An arginine on a helix sets the character of this site: it is a long, positively charged side chain with polar neighbors, and two acidic residues of the binder already reach for it. The target is the NadR/Ttd14 AAA domain-containing protein from Candidatus Lokiarchaeota archaeon, and the binder is a nanobody. All structures and rankings here come from computation; nothing has been measured, and whether any of these designs really binds is unknown.

Target sequence: MPLNKSVSLENTVQKKLSAFFKKDEKNYIKIGILGTHGTGKTTLGHTIMSYLKENHFIVGWVSEIVRDRPAAVNDLSAFLSQYWVLNSQINKEIERQSLNKVIVTDRTVLDNFAYAKRSAAKNSISKKDLKVLEHICKNWAHTYDVLFYTQITKNPIEDDNFRSTSQQYQLEIDRMIRNIINEWNIEVVELTGKYSERFDKVLETLNNNPKLNLKNR
Starting nanobody: QVQLQESGGGLVQAGGSLRLSCAASERTDDGFVMGWFRQGPGKEREFAAAITSSDGSTYYADSVKGRFTISRDNDKNTVYLQMNSLKPDDTAVYYCAALPSDFAGFPHIPGEYDYWGQGTQVTVSS

Numbering runs sequentially along each chain. The arginine is target Arg118. In the starting model, binder Glu112 and Asp114, both late in CDR3, form salt bridges with it, and Asp114 also pairs with target Lys122. The rest of CDR3 covers a more mixed surface. Phe103 packs against target Val66 and Tyr115, Phe106 against Ser81, Gln82 and Val85, and Ile109 against Ala78. His108 hydrogen-bonds to Ser81 and to the backbone of Val73 and Leu76.

Each candidate below is compared with the reference, meaning the best design so far. A candidate that ranks higher becomes the new reference; otherwise the reference stays.

### Ile109Arg

Position 109 is in the second half of CDR3. In the reference, Ile109 packs on target Ala78, a small nonpolar contact on a helix. The replacement puts a long, positively charged side chain there.

The candidate ranks far lower, and the reference stays. The model finds no placement of the binder it can trust, so there are no new contacts to interpret. A likely reason is that a charged arginine is a poor substitute for a nonpolar side chain beside an alanine.

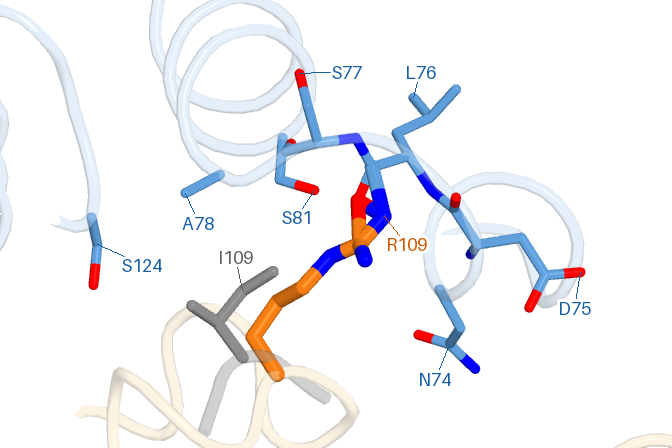
Close-up of Ile109Arg, with the old side chain in gray, the new one in orange and target residues Asn74, Asp75, Leu76, Ser77, Ala78, Ser81 and Ser124 in blue. Only one of the repeated predictions is pictured each time, with dashes for its possible hydrogen bonds; the text follows the consensus of the predictions, so the two can differ.

### Asp30Gly

Asp30 sits in CDR1, at the rim of the interface, where it only grazes target Ser166. Glycine removes the side chain and its negative charge.

This candidate ranks level with the reference, which is kept. Gly30 makes no lasting contact with the target. Elsewhere, the Asp55 salt bridge with target Arg67 and the Glu112 hydrogen bond to Ser124 disappear from the model. The flat result probably reflects how little Asp30 was contributing.

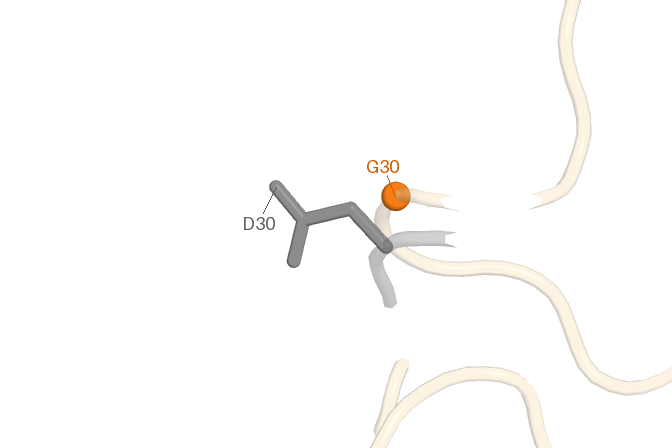
Close-up of Asp30Gly, where no target residue is close enough to be drawn.

### Gly111Trp

Gly111 lies late in CDR3, next to Glu112. Having no side chain, it makes only marginal contact with target Lys122 and Ser124. Tryptophan is the largest possible replacement.

The complex is predicted to be strongly destabilized, and the reference is unchanged. Again the model offers no dependable pose, so the tryptophan's contacts cannot be read. Sheer bulk where there was no side chain is the plausible problem.

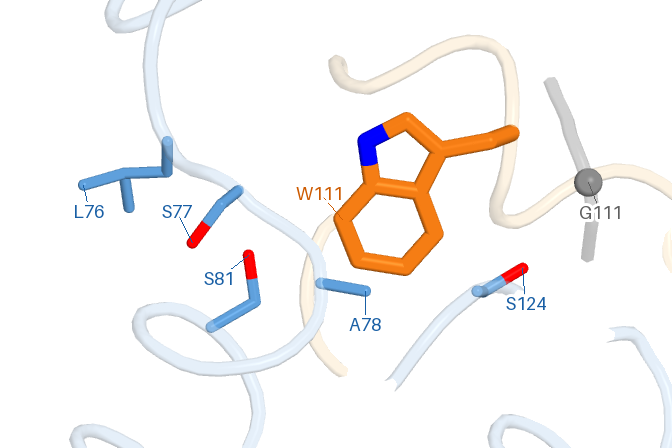
Close-up of Gly111Trp with target residues Leu76, Ser77, Ala78, Ser81 and Ser124.

### Pro100Tyr + Gly111Trp

This candidate pairs the same tryptophan with a second replacement early in CDR3. Pro100 packs on target Thr165 and Tyr169, and tyrosine would offer a larger aromatic surface with a hydroxyl.

It ranks far lower than the reference, which remains in place. Neither new side chain has a reliable position in the model. Gly111Trp alone brings a similarly large drop, so Tyr100 does not rescue it, but the effect of Tyr100 by itself stays unknown.

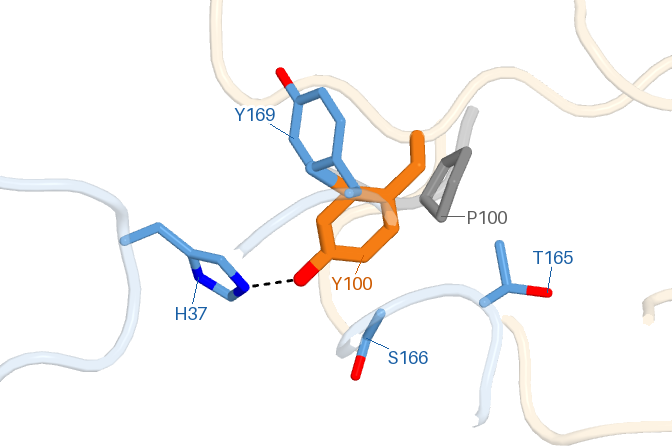
Close-up of Pro100Tyr with target residues His37, Thr165, Ser166 and Tyr169.

### Ser101His + Gly105Trp

Both replacements are in CDR3. Ser101 packs on target Tyr169, while Gly105, at the loop's center, barely reaches Val66 and Arg69. Histidine adds a polar ring at the first position; tryptophan adds a large aromatic one at the second.

The candidate ranks higher and becomes the new reference. Trp105 now packs on target Val66, Gln82, Arg107, Asn112 and Tyr115 and hydrogen-bonds to Gln82. His101 touches His37, Ser166 and Tyr169. There are costs: Glu26 and Phe32 lose their contacts with Thr165, and Asp55 loses its salt bridge with Arg67. The broad new aromatic contact at 105 may outweigh them, though the pair does not show how the gain is shared.

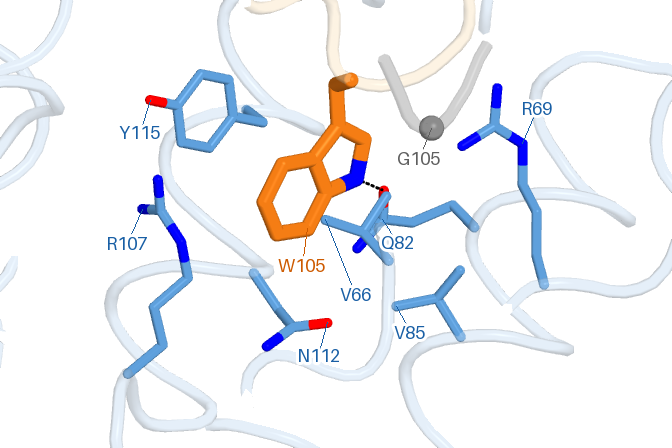
Close-up of Gly105Trp with target residues Val66, Arg69, Gln82, Val85, Arg107, Asn112 and Tyr115.

### Tyr59Trp + Trp105Ile

Tyr59, in CDR2, packs on target Asn74 in the current reference. Trp105 holds the contacts just described. The first replacement enlarges an aromatic ring; the second swaps one for a smaller aliphatic side chain.

The candidate ranks lower, so the reference carries on. The binder shifts on the target. Trp59 makes only a light contact with Arg69, and Ile105 is left with a hydrogen bond from its backbone to Arg69. Glu26 and Phe32 regain Thr165, but that does not make up the difference. Losing the tryptophan's wide contact is a reasonable suspect, although the two replacements are not separated.

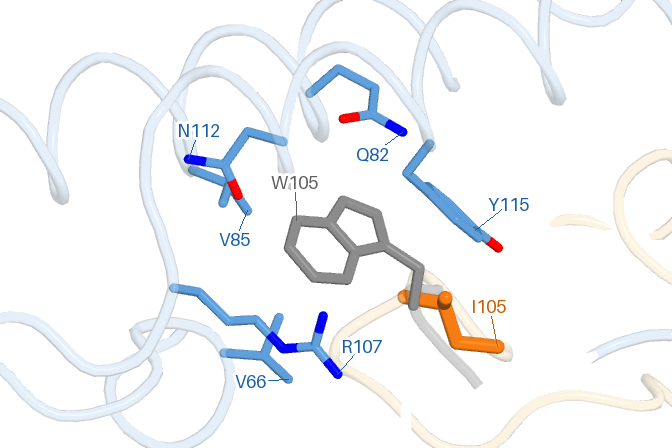
Close-up of Trp105Ile with target residues Val66, Gln82, Val85, Arg107, Asn112 and Tyr115.

### Gly111Phe

Position 111 gets another aromatic, smaller than tryptophan. In the reference, Gly111 is just within reach of target Arg118, Lys122 and Ser124.

The replacement is predicted to destabilize the complex, and the reference holds. Phe111 does pack on Ser124, and Glu26, Phe32 and Pro100 pick up contacts. Meanwhile Trp105 loses its hydrogen bond to Gln82 and His101 loses Ser166. As with tryptophan, the likely difficulty is a bulky side chain where glycine left space.

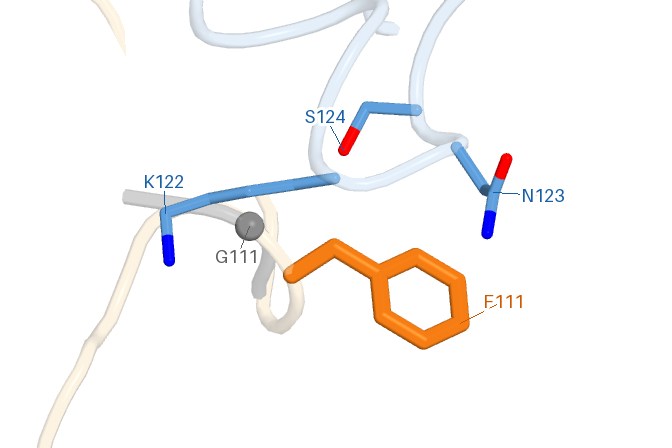
Close-up of Gly111Phe with target residues Lys122, Asn123 and Ser124.

### Asp114Asn

Asp114 sits near the end of CDR3 and forms salt bridges with target Arg118 and Lys122. Asparagine is nearly the same size and still polar, but carries no charge.

The candidate ranks higher, and Asn114 enters the reference. It keeps a hydrogen bond to Arg118, without the salt bridges. Val2 gains packing on Thr165, while Phe103 loses Tyr115 and His101 loses Ser166. These contacts do not explain the improvement. One possibility is that a neutral side chain costs less to remove from water.

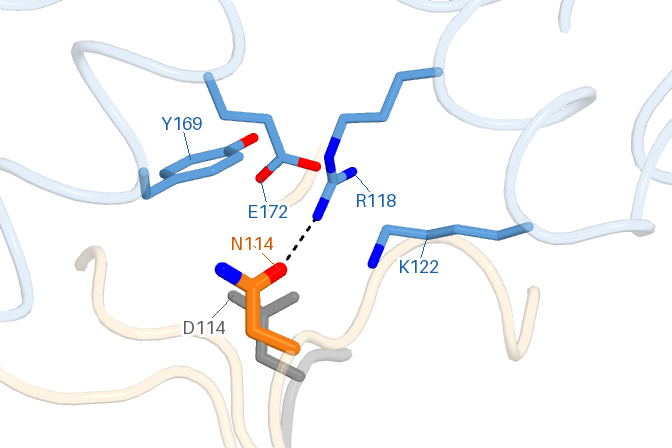
Close-up of Asp114Asn with target residues Arg118, Lys122, Tyr169 and Glu172.

### Asp30Ser

Back in CDR1, Asp30 now packs on target Ser166, a firmer contact than in the starting model. Serine is shorter and uncharged.

This candidate ranks lower and is not carried forward. Ser30 has no lasting contact with the target, though Pro100 gains Ser166 and Tyr115 gains a hydrogen bond to Gln168. Serine may simply be too short to keep the contact. Glycine cost nothing earlier, but Asp30 then had little contact to lose.

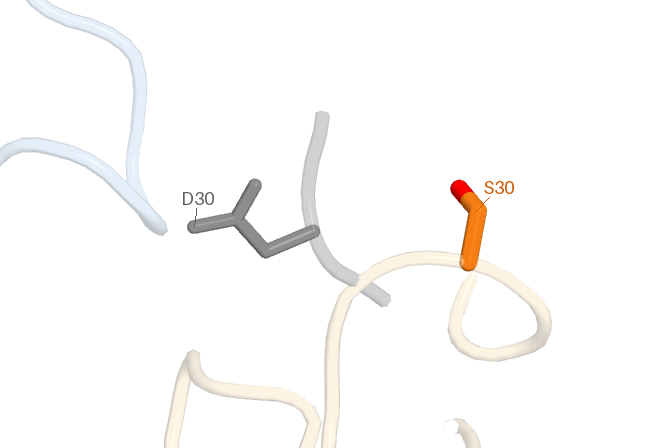
Close-up of Asp30Ser, with the old binder laid onto the new pose and no target residue close enough to be drawn.

### His101Ser

This replacement restores the starting residue at 101, now alongside Trp105 and Asn114. His101 packs on target His37 and Tyr169.

The candidate ranks higher and is the new reference. Ser101 keeps Tyr169 but gives up His37, which Phe103 now covers. The pose shifts, and the backbones of Tyr60 and Asp62 hydrogen-bond to Asn74 and Asp75. Phe106 loses Val73 and Val2 loses Thr165. A smaller side chain at 101 may leave Phe103 room to reach His37.

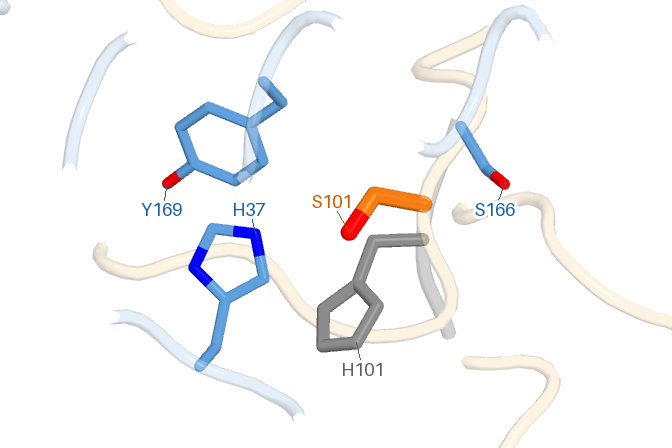
Close-up of His101Ser with target residues His37, Ser166 and Tyr169.

### Phe106Trp

Phe106, in the middle of CDR3, packs on target Val66, Ser81, Gln82 and Val85. Tryptophan is larger and can also hydrogen-bond.

The candidate ranks lower, and Phe106 stays. Trp106 keeps all four contacts and adds Arg69 plus a hydrogen bond to Gln82, so the contacts alone would suggest the opposite result. The larger ring may fit less comfortably, but the model does not show this directly.

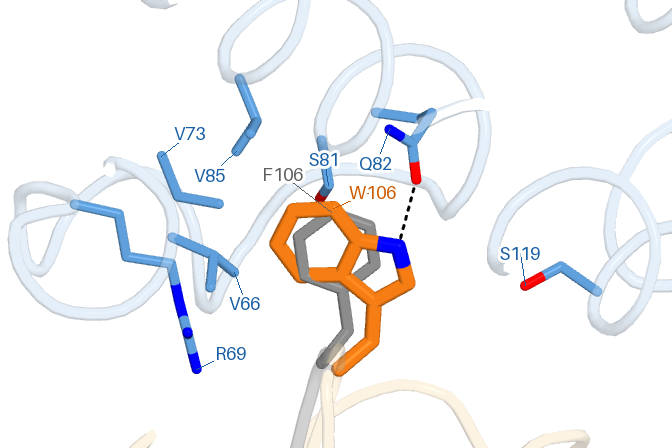
Close-up of Phe106Trp with target residues Val66, Arg69, Val73, Ser81, Gln82, Val85 and Ser119.

### Tyr59Ile

In this reference, CDR2 residue Tyr59 packs on target Arg69. Isoleucine is smaller, with neither ring nor hydroxyl.

The result is a tie, and the reference is retained. Ile59 packs on Asn74 instead. The backbone hydrogen bond from Tyr60 to Asn74 and the packing of His108 on Val73 are lost. One modest contact replacing another fits the flat outcome.

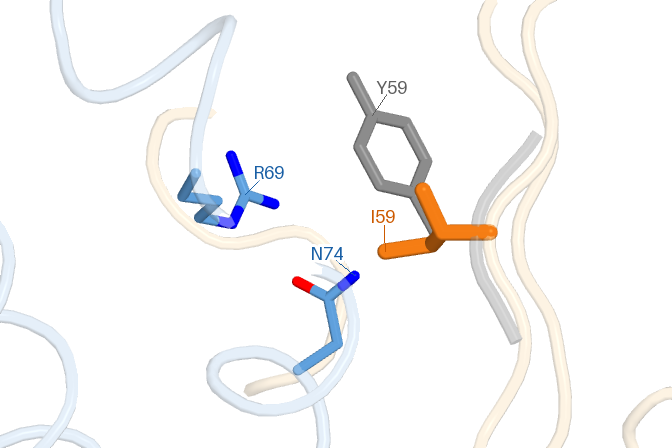
Close-up of Tyr59Ile with target residues Arg69 and Asn74.

### Pro107Tyr

Pro107 lies between Phe106 and His108 and makes slight contact with target Arg69. Tyrosine brings an aromatic ring and a hydroxyl.

The candidate is predicted to destabilize the complex, so the proline remains. Tyr107 itself does well, packing on Arg69 and Asn74 and hydrogen-bonding to Asn74. Next door, however, Phe106 leaves Val66, Ser81 and Val85 for Ala78 and Tyr115. The gain at 107 probably comes at the expense of its neighbor.

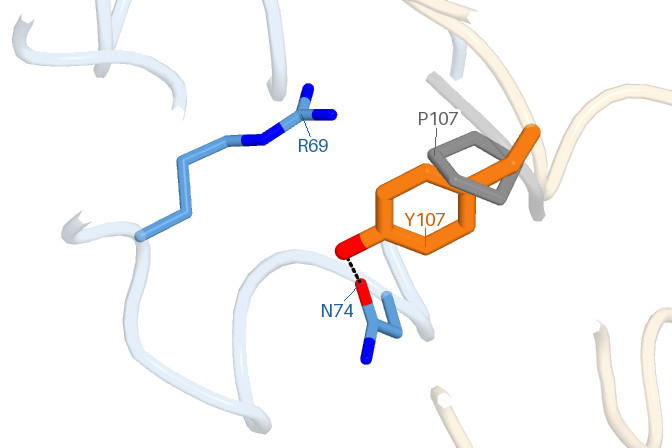
Close-up of Pro107Tyr with target residues Arg69 and Asn74.

### Glu112Asp

Glu112 forms a salt bridge with target Arg118 and a hydrogen bond to Tyr169. Aspartate has the same charge on a shorter side chain.

The two designs rank about equally, and the reference is kept. Asp112 loses the salt bridge, but its backbone hydrogen-bonds to Arg118 and it gains a hydrogen bond to Ser119. The shorter reach may explain the change of partners; the new bonds perhaps compensate.

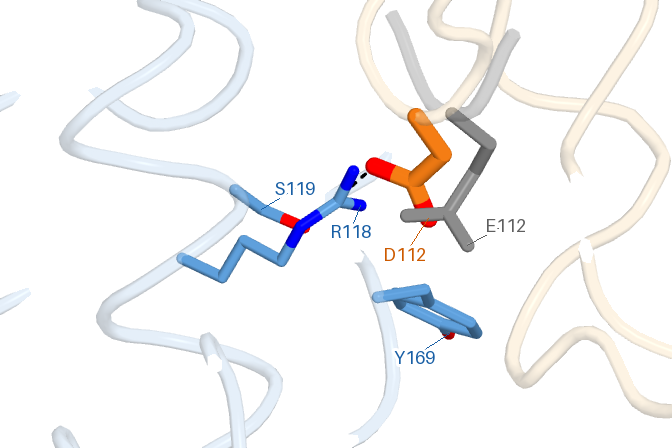
Close-up of Glu112Asp with target residues Arg118, Ser119 and Tyr169.

### Phe103Tyr

Phe103 packs on target His37, Val66 and Tyr115. The replacement adds only a hydroxyl to the ring.

The candidate ranks lower and is set aside. Tyr103 keeps His37 and hydrogen-bonds to Glu64, but loses Val66 and Tyr115. Trp105 also loses its hydrogen bonds to Gln82 and Tyr169. The polar hydroxyl may favor Glu64 over the nonpolar contact with Val66.

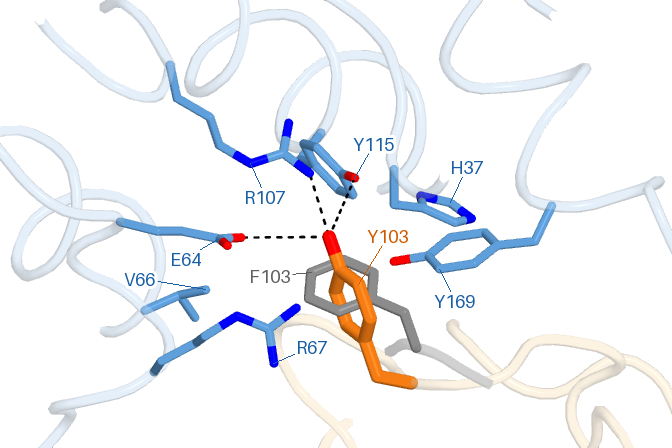
Close-up of Phe103Tyr with target residues His37, Glu64, Val66, Arg67, Arg107, Tyr115 and Tyr169.

### The overall best and what this target wants

The best design is the one reached with His101Ser. It differs from the start by Gly105Trp and Asp114Asn, ranks far higher, and has a confidently predicted interface.

Best design: QVQLQESGGGLVQAGGSLRLSCAASERTDDGFVMGWFRQGPGKEREFAAAITSSDGSTYYADSVKGRFTISRDNDKNTVYLQMNSLKPDDTAVYYCAALPSDFAWFPHIPGEYNYWGQGTQVTVSS

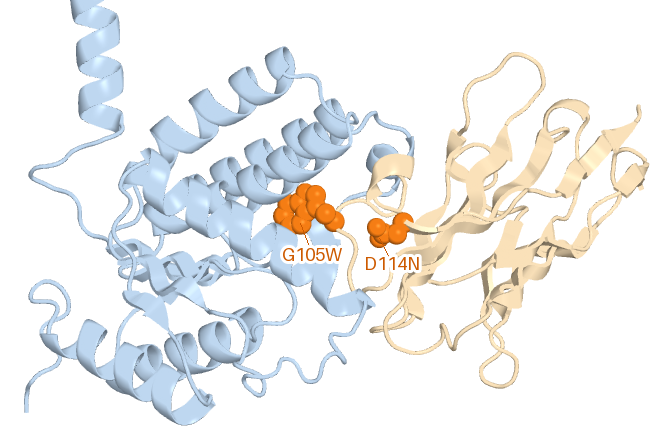
The whole final complex, with the target in pale blue, the binder in pale orange and the side chains that differ from the start as orange spheres.

The predictions favor a CDR3 with aromatic side chains at its center. Phe103 and Phe106 each rank above the one aromatic alternative tried, so added polarity at 103 or size at 106 is best avoided. Trp105 covers target Val66, Arg107, Asn112 and Tyr115 and bonds to Gln82. It arrived and was removed only alongside other replacements, so its own share is likely but unproven.

Around that core, small or compact residues do better. Gly111 should stay free of bulky aromatics, Pro107 ranks above tyrosine, and Ser101 ranks above histidine once Trp105 and Asn114 are present. Position 109 calls for a nonpolar side chain against Ala78, not a positive charge.

Near Arg118, an acidic residue at 112 suits the site, and glutamate and aspartate rank alike. At 114, neutral asparagine is preferred to aspartate, so more negative charge is not automatically better. Position 59 tolerates tyrosine or isoleucine. At 30, aspartate is the safer choice over serine, though glycine made no difference in the starting design.